The starting design is an antibody Fv modelled against the Inhibitor I9 domain of subtilisin-like protease 9 from Arthroderma otae. Its light chain lies along a helical face of the target, while its heavy chain also reaches the neighbouring loops.

Target: SYIVVMKGAVTEAEFKDHQVWASRIHRRSKRDGAADGLDGLKTTFDFQGFKAYCGTFDKESIERITRSSDVDYVEADRVVKM

Starting design: VH: QVQLLESGAELARPGASVKLSCKASGYTLADYNMQWVRQRPGQGLEWIGAINPGNGGTRYSQKFKGKATLTADTSSSTASMQLSSLASEDSAVYYCARENTIGLYWGQGTSVTVSS VL: DIQMTQSPSSLSASLGGKVTITCKANQDIDGDLAWYQHKPGKGPRLLIYYADILKSGISSRFSGSGSGRDYSFSISNLEPEDAATYYCLQMYNPNLTFGGGTKLEIK

Predicted complex (target, then binder):
Amino acid sequence: SYIVVMKGAVTEAEFKDHQVWASRIHRRSKRDGAADGLDGLKTTFDFQGFKAYCGTFDKESIERITRSSDVDYVEADRVVKM
Amino acid sequence: QVQLLESGAELARPGASVKLSCKASGYTLADYNMQWVRQRPGQGLEWIGAINPGNGGTRYSQKFKGKATLTADTSSSTASMQLSSLASEDSAVYYCARENTIGLYWGQGTSVTVSS
Amino acid sequence: DIQMTQSPSSLSASLGGKVTITCKANQDIDGDLAWYQHKPGKGPRLLIYYADILKSGISSRFSGSGSGRDYSFSISNLEPEDAATYYCLQMYNPNLTFGGGTKLEIK
Repeated sequence: SYIVVMKGAVTEAEFKDHQVWASRIHRRSKRDGAADGLDGLKTTFDFQGFKAYCGTFDKESIERITRSSDVDYVEADRVVKM
Repeated sequence: QVQLLESGAELARPGASVKLSCKASGYTLADYNMQWVRQRPGQGLEWIGAINPGNGGTRYSQKFKGKATLTADTSSSTASMQLSSLASEDSAVYYCARENTIGLYWGQGTSVTVSS
Repeated sequence: DIQMTQSPSSLSASLGGKVTITCKANQDIDGDLAWYQHKPGKGPRLLIYYADILKSGISSRFSGSGSGRDYSFSISNLEPEDAATYYCLQMYNPNLTFGGGTKLEIK
């Protein structure tokens, strides 16, 4: 499980586009079998300039998400396990 | 609101250099790569290179190595491109563009005219 | 380097019609391809990203498809404002590469 935090300059529209993109790479991973049993993007937070979402992603997908320029940082629920 | 304001039109002689600027507002320049692209008259878009303003790292198209030099000044929120040894082939519109998750957000372009 | 071959280089179409433009990469780019609209005097505008995802705020008349090396972009129900030059851009490799462009005229 991961929490993805967006950079402060990210607009509402950019946040929506990022969410669609993140959901798409999860669906491709699921079709390839790498993300079986994972739900992808689950919950979004959009509160007074703070934009984030949480979800379950496979390792490859979260690495791609982390490299996105719109992402400030990613927090893992179980760092160094798995 | 994100804005990229490019410097004004340039008229130069062959062999000269020009420095084009791209001032960013509405976001922190250091957080996003900046791409540079040109379009010669009647031609398509050509990628020139990119800079990471946070660490100064650059990448260049092979065609533009030695021609273009990319820099960034985070204190003035300005990315710049210097074009050296100008020739008539360098007459074009030059764009800066900020990279994000889904693609590029473009400036309005700067015209450079090299008169023989 | 990745090469993008875009076809056709130009085309004319009637209001209300449909057009399709293609881009072919010289290697698999895993869907990391975008489509831009470019009108004179303005910077290009992003329409489609990751091959087939419509950017927020862009008309559903625009669509994209493809995978691997072969990608398509379509505009349905053509409007006068669609007259522009369209480009694909691969972003799979950080050395970005544009297709050659397609100039669309509305007659």

All structures and outcomes here come from computation, and none was measured at the bench. Binder residues carry H: or L: for the heavy or light chain, target residues have no prefix, and numbering runs sequentially along each chain.

In CDR-H3, H:Thr101 hydrogen-bonds to His18, Ser68 and Asp70, and H:Arg98 forms a salt bridge with Glu14. In CDR-H1, H:Asp31 meets Lys7 and H:Tyr32 bonds to Asp70. Framework residue L:Tyr49 and the adjoining CDR-L2 cover the helix bearing Asp17, Val20, Trp21 and Arg24, where L:Asp52 pairs with Arg24. This design is the initial running best.

The first mutant carries L:Ile53Phe in CDR-L2, where the isoleucine rests on Val20 and Arg24. The swap is predicted to impair binding. The model cannot place the mutant reliably, so its contacts are unknown, but a rigid ring may be too bulky for this spot on the helix.

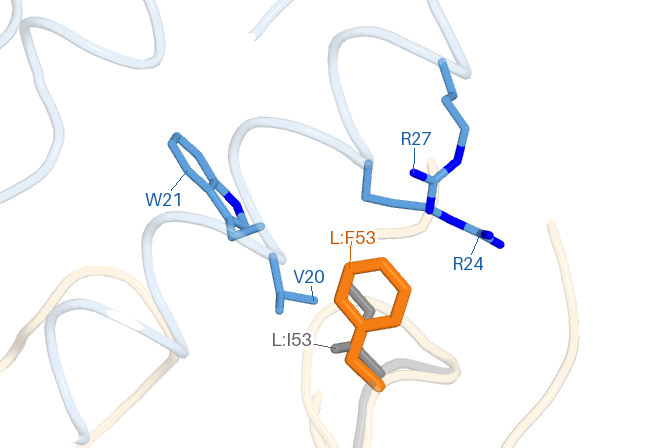
L:Ile53Phe is shown with the old side chain in gray, the new one in orange, and target residues Val20, Trp21, Arg24 and Arg27 in blue. Each close-up shows one of several predicted models, with close polar atoms joined by dashes; the description keeps to bonds found in a majority of the models.

Next, L:Tyr49Asn is paired with L:Ile53Ser. The tyrosine lies against Asp17 and Trp21 and bonds to the Asp17 backbone, while the isoleucine covers Val20 and Arg24. Predicted binding is weaker. No dependable pose emerges, though two small polar residues would plausibly leave the helix's nonpolar surface exposed.

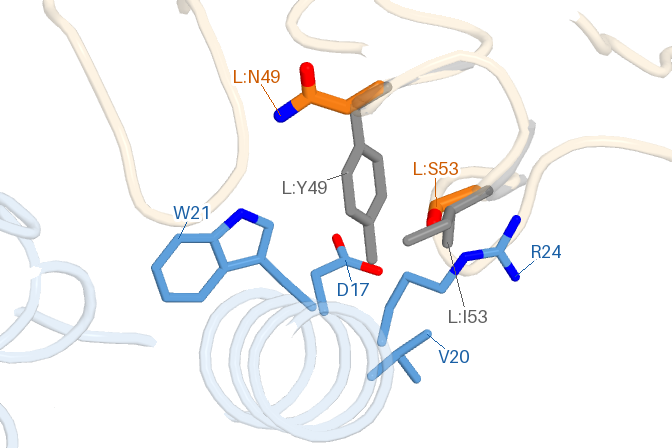
L:Tyr49Asn and L:Ile53Ser are laid onto the earlier pose beside Asp17, Val20, Trp21 and Arg24.

H:Ile102Tyr replaces a CDR-H3 residue that leans on Asp17. This mutant is inferior by the score, and the starting design remains the running best. Its placement is uncertain, so crowding by the larger ring is only a possible explanation.

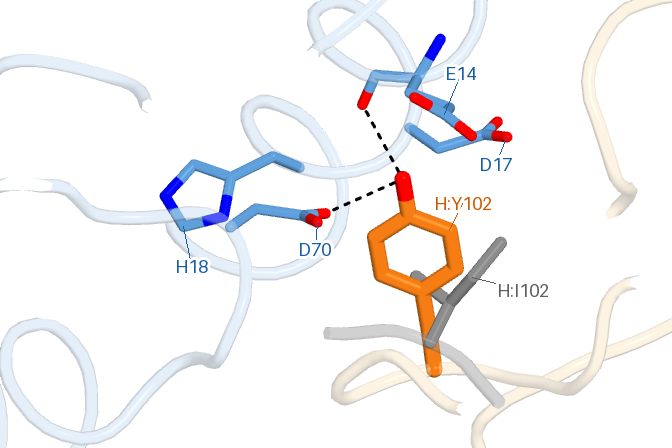
H:Ile102Tyr is shown among Glu14, Asp17, His18 and Asp70.

H:Pro53Arg in CDR-H2 comes together with L:Ile53Leu. The proline has no lasting contact with the target, and the isoleucine touches Val20 and Arg24. The result is a predicted gain, and both swaps enter the running best. H:Arg53 reaches Ser69 and hydrogen-bonds to the backbone of Arg67, despite approaching the like charge of Lys7, while L:Leu53 keeps the isoleucine's partners. Elsewhere, H:Glu99 gains a backbone bond to Ser69 and L:Tyr50 loses its contact with Trp21. Arginine's long reach is a likely contributor, but the credit belongs to the pair.

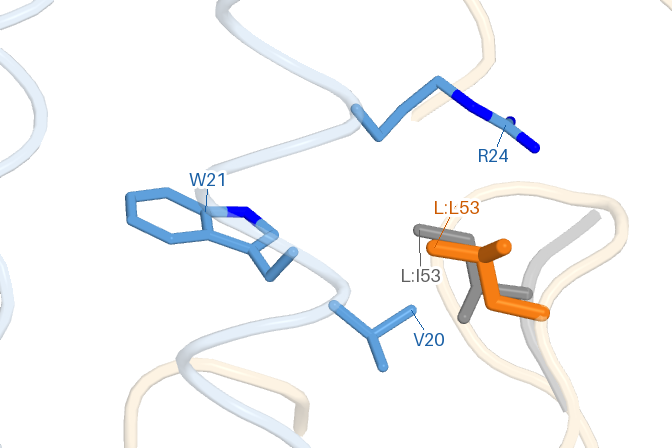
L:Ile53Leu is shown beside Val20, Trp21 and Arg24.

Another mutant combines H:Thr101Ser with L:Lys55Ser. The threonine bonds to His18, Ser68 and Asp70 and nestles against Trp21, whereas the CDR-L2 lysine only grazes Asp17. Predicted binding is far weaker. There is no trustworthy pose to inspect. Serine keeps the hydroxyl but lacks the methyl group that may fill space and orient it, and losing a positive charge near Asp17 could also matter.

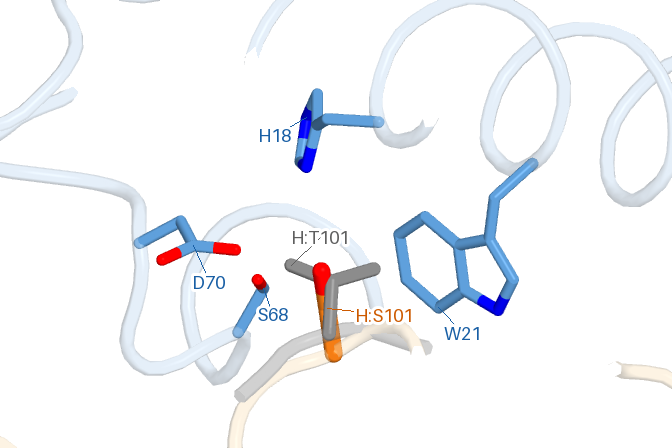
H:Thr101Ser is laid onto the earlier pose with His18, Trp21, Ser68 and Asp70.

H:Thr101Ile alters the same threonine, this time alongside L:Tyr50Pro. That CDR-L2 tyrosine lies against Arg24 and Arg28 and bonds to Arg28 and Arg64. By the model, this mutant is much less likely to bind. It cannot be placed with confidence. Isoleucine lacks threonine's hydroxyl, and proline removes the aromatic ring while constraining the backbone, so either swap could be responsible.

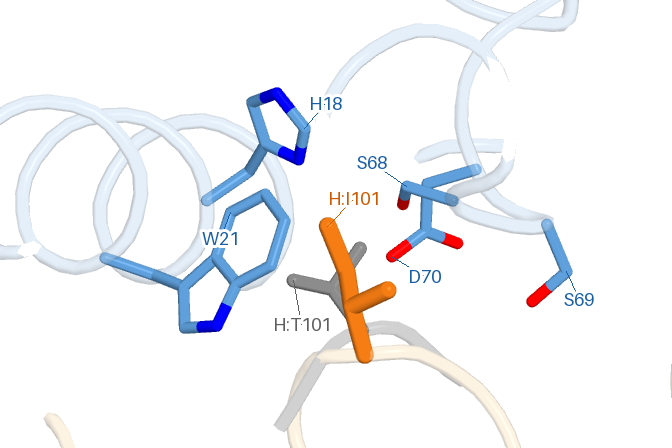
H:Thr101Ile is laid onto the earlier pose with His18, Trp21, Ser68, Ser69 and Asp70.

H:Asp31Thr and H:Glu99Leu change residues facing the target's loops. The aspartate touches Lys7 and makes a backbone bond to it, and the CDR-H3 glutamate makes one to Ser69. Together the swaps bring a predicted loss. H:Leu99 keeps its backbone bond, but H:Thr31 only brushes Lys7, and H:Arg53 loses its bond to Arg67. Removing negative charge near Lys7 may cost more than a new salt bridge between L:Asp30 and Arg64 returns.

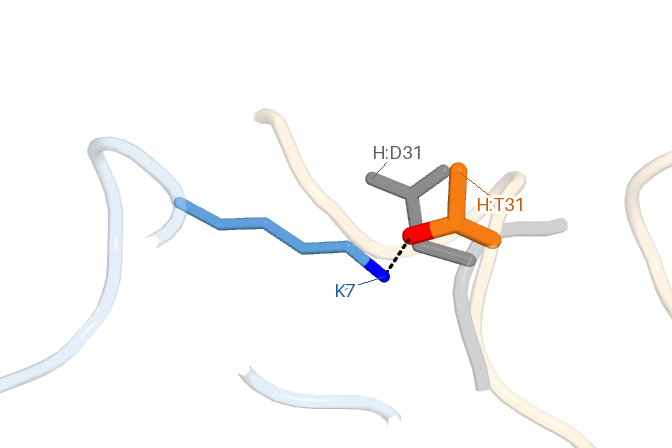
H:Asp31Thr is shown next to Lys7.

H:Arg53Glu reverses the charge of the residue that sits near Lys7, touches Ser69 and bonds to the Arg67 backbone. The swap is predicted to impair binding. Glutamate finds no stable partner, and H:Tyr32 and H:Asn100 no longer press against Asp70. Arginine's length and hydrogen-bond donors appear to matter more here than complementing the lysine's charge.

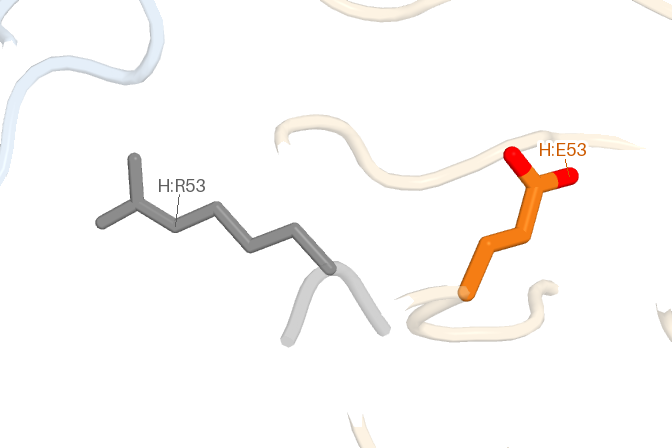
H:Arg53Glu is shown with the old binder laid onto the new pose and no target residue near enough to draw.

L:Ser56Tyr changes a CDR-L2 serine that touches Ala13 and makes both side-chain and backbone bonds to Asp17. Predicted binding is stronger, and the swap joins the running best. Tyrosine gives up the side-chain bond to Asp17 but keeps the backbone one, lies across Ala13 and Lys16, and hydrogen-bonds to Lys16. Its ring probably helps by covering the alanine's methyl group and the lysine's hydrocarbon stem.

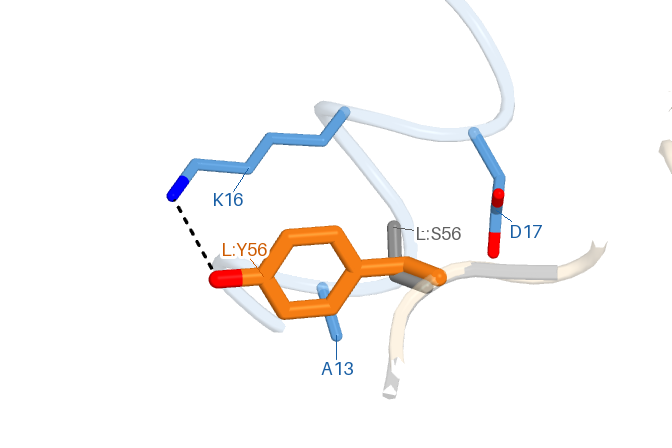
L:Ser56Tyr is shown with Ala13, Lys16 and Asp17.

In CDR-H3, H:Asn100His replaces an asparagine that sits against Asp70 and hydrogen-bonds to it. By the score, the mutant is inferior to the running best. Histidine contacts Glu14 instead, which suggests that the compact amide has a geometry for bonding to Asp70 that the ring cannot reproduce.

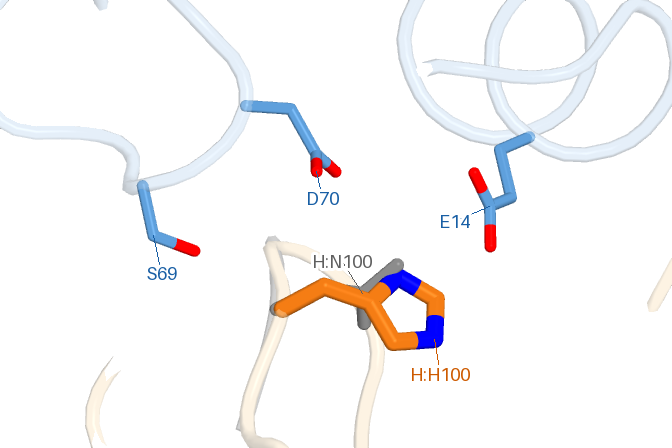
H:Asn100His is shown with Glu14, Ser69 and Asp70.

H:Ile102Val is tried with L:Asp32Val. The isoleucine rests on Asp17, while the CDR-L1 aspartate has no consistent target contact. The pair is predicted to improve binding, and both swaps are carried forward. H:Val102 still touches Asp17 and L:Val32 remains uninvolved, but L:Lys55 now settles against Asp17 in a salt bridge. A smaller neighbour might make room for the lysine, or the lost negative charge might alter the local electrostatics. The two effects cannot be separated.

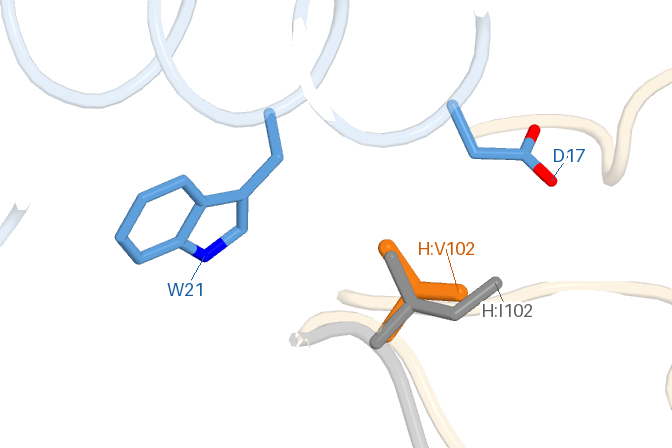
H:Ile102Val is shown beside Asp17 and Trp21.

H:Gly54Asp in CDR-H2 and L:Asn95Ile in CDR-L3 replace residues with no regular partner on the target. Predicted binding is essentially unchanged, and the running best stays as it is. Neither new side chain engages the target, which probably explains the indifference.

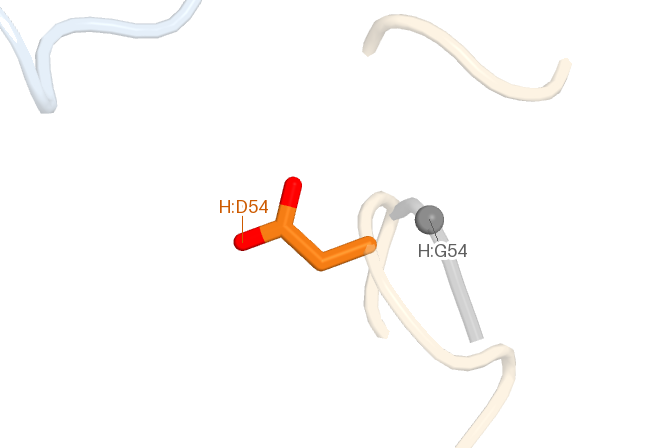
H:Gly54Asp is shown with no target residue close enough to draw.

H:Asp31Trp accompanies L:Tyr50Val. In the running best, the aspartate touches Lys7, and the tyrosine lies on Arg24 and Ile25 and bonds to Arg28. A predicted loss follows. H:Trp31 makes only a backbone bond to Lys7, and L:Val50 just skims Trp21 and Arg24. H:Arg53 loses its bond to Arg67, although H:Asn100 gains bonds to Glu14 and Ser69. Valine seems too short to replace the tyrosine, but the loss of the acid beside Lys7 may share the blame.

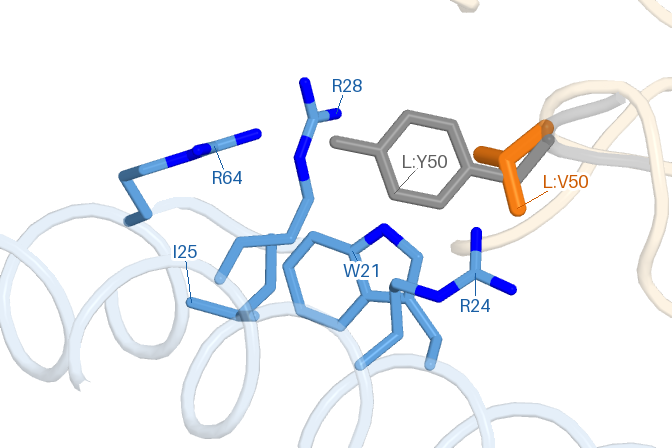
L:Tyr50Val is shown among Trp21, Arg24, Ile25, Arg28 and Arg64.

H:Arg53Pro and L:Leu53Ile restore two starting residues, replacing the arginine at Arg67 and Ser69 and the leucine on Val20 and Arg24. The model rates this mutant less likely to bind. Isoleucine keeps the same partners, whereas proline loses touch with the target. That points toward the arginine, though a subtler contribution from leucine remains possible.

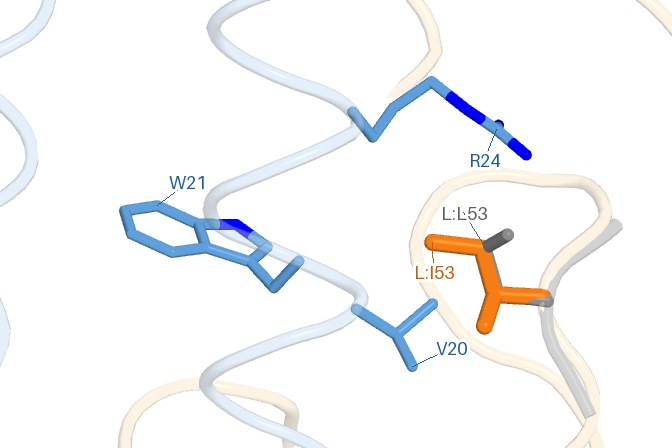
L:Leu53Ile is shown beside Val20, Trp21 and Arg24.

L:Leu53Ile is then paired with L:Tyr56Ser. The leucine covers Val20 and Arg24, and the tyrosine covers Ala13 and Lys16. Predicted binding weakens. Isoleucine again keeps its partners, and serine regains a side-chain bond to Asp17 but leaves Ala13 and Lys16. This fits the inference that covering the helix is worth more here than that hydrogen bond.

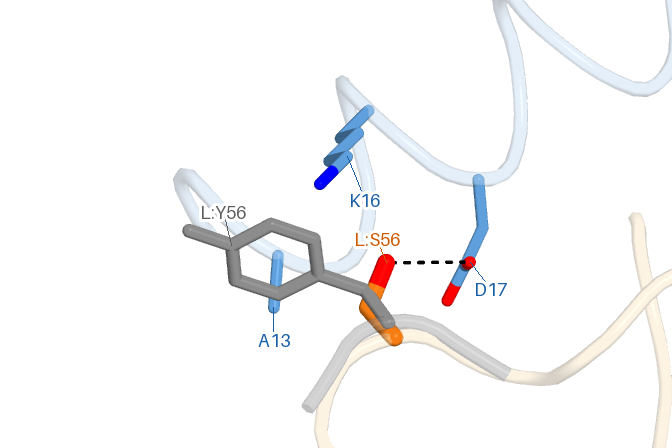
L:Tyr56Ser is shown with Ala13, Lys16 and Asp17.

The best design overall carries H:Pro53Arg, H:Ile102Val, L:Asp32Val, L:Ile53Leu and L:Ser56Tyr. It is far superior to the starting design by the score, and its interface is modelled with confidence.

Final design: VH: QVQLLESGAELARPGASVKLSCKASGYTLADYNMQWVRQRPGQGLEWIGAINRGNGGTRYSQKFKGKATLTADTSSSTASMQLSSLASEDSAVYYCARENTVGLYWGQGTSVTVSS VL: DIQMTQSPSSLSASLGGKVTITCKANQDIDGVLAWYQHKPGKGPRLLIYYADLLKYGISSRFSGSGSGRDYSFSISNLEPEDAATYYCLQMYNPNLTFGGGTKLEIK

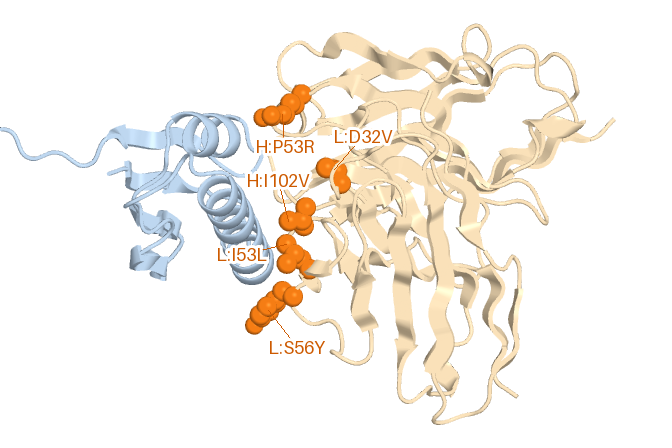
The whole final complex is shown with the target in pale blue, the binder in pale orange, and the side chains that differ from the start as orange spheres.

Around the target loop from Ser68 to Asp70, the predictions favor well-placed hydrogen-bonding groups: threonine at H:101, asparagine at H:100 and the long arginine at H:53, which reaches the Arg67 backbone. H:Asp31 is retained beside Lys7. H:Tyr32 at Asp70, H:Arg98 at Glu14 and L:Asp52 at Arg24 also carry the modelled interface, though no mutant tests them.

Along the helix, the predictions favor broad coverage by tyrosines at L:49, L:50 and L:56, with the clearest evidence at L:56. Moderate aliphatic side chains suit the spots between them, with leucine at L:53 over Val20 and Arg24 and valine at H:102 against Asp17, where L:Lys55 supplies a complementary charge. That leucine, that valine and L:Val32 are each supported only as part of a pair.

The changes to avoid are aromatic rings at L:53 or H:102, glutamate at H:53 and histidine at H:100. Replacing H:Thr101 looks riskiest, since both double mutants that do so show large predicted losses.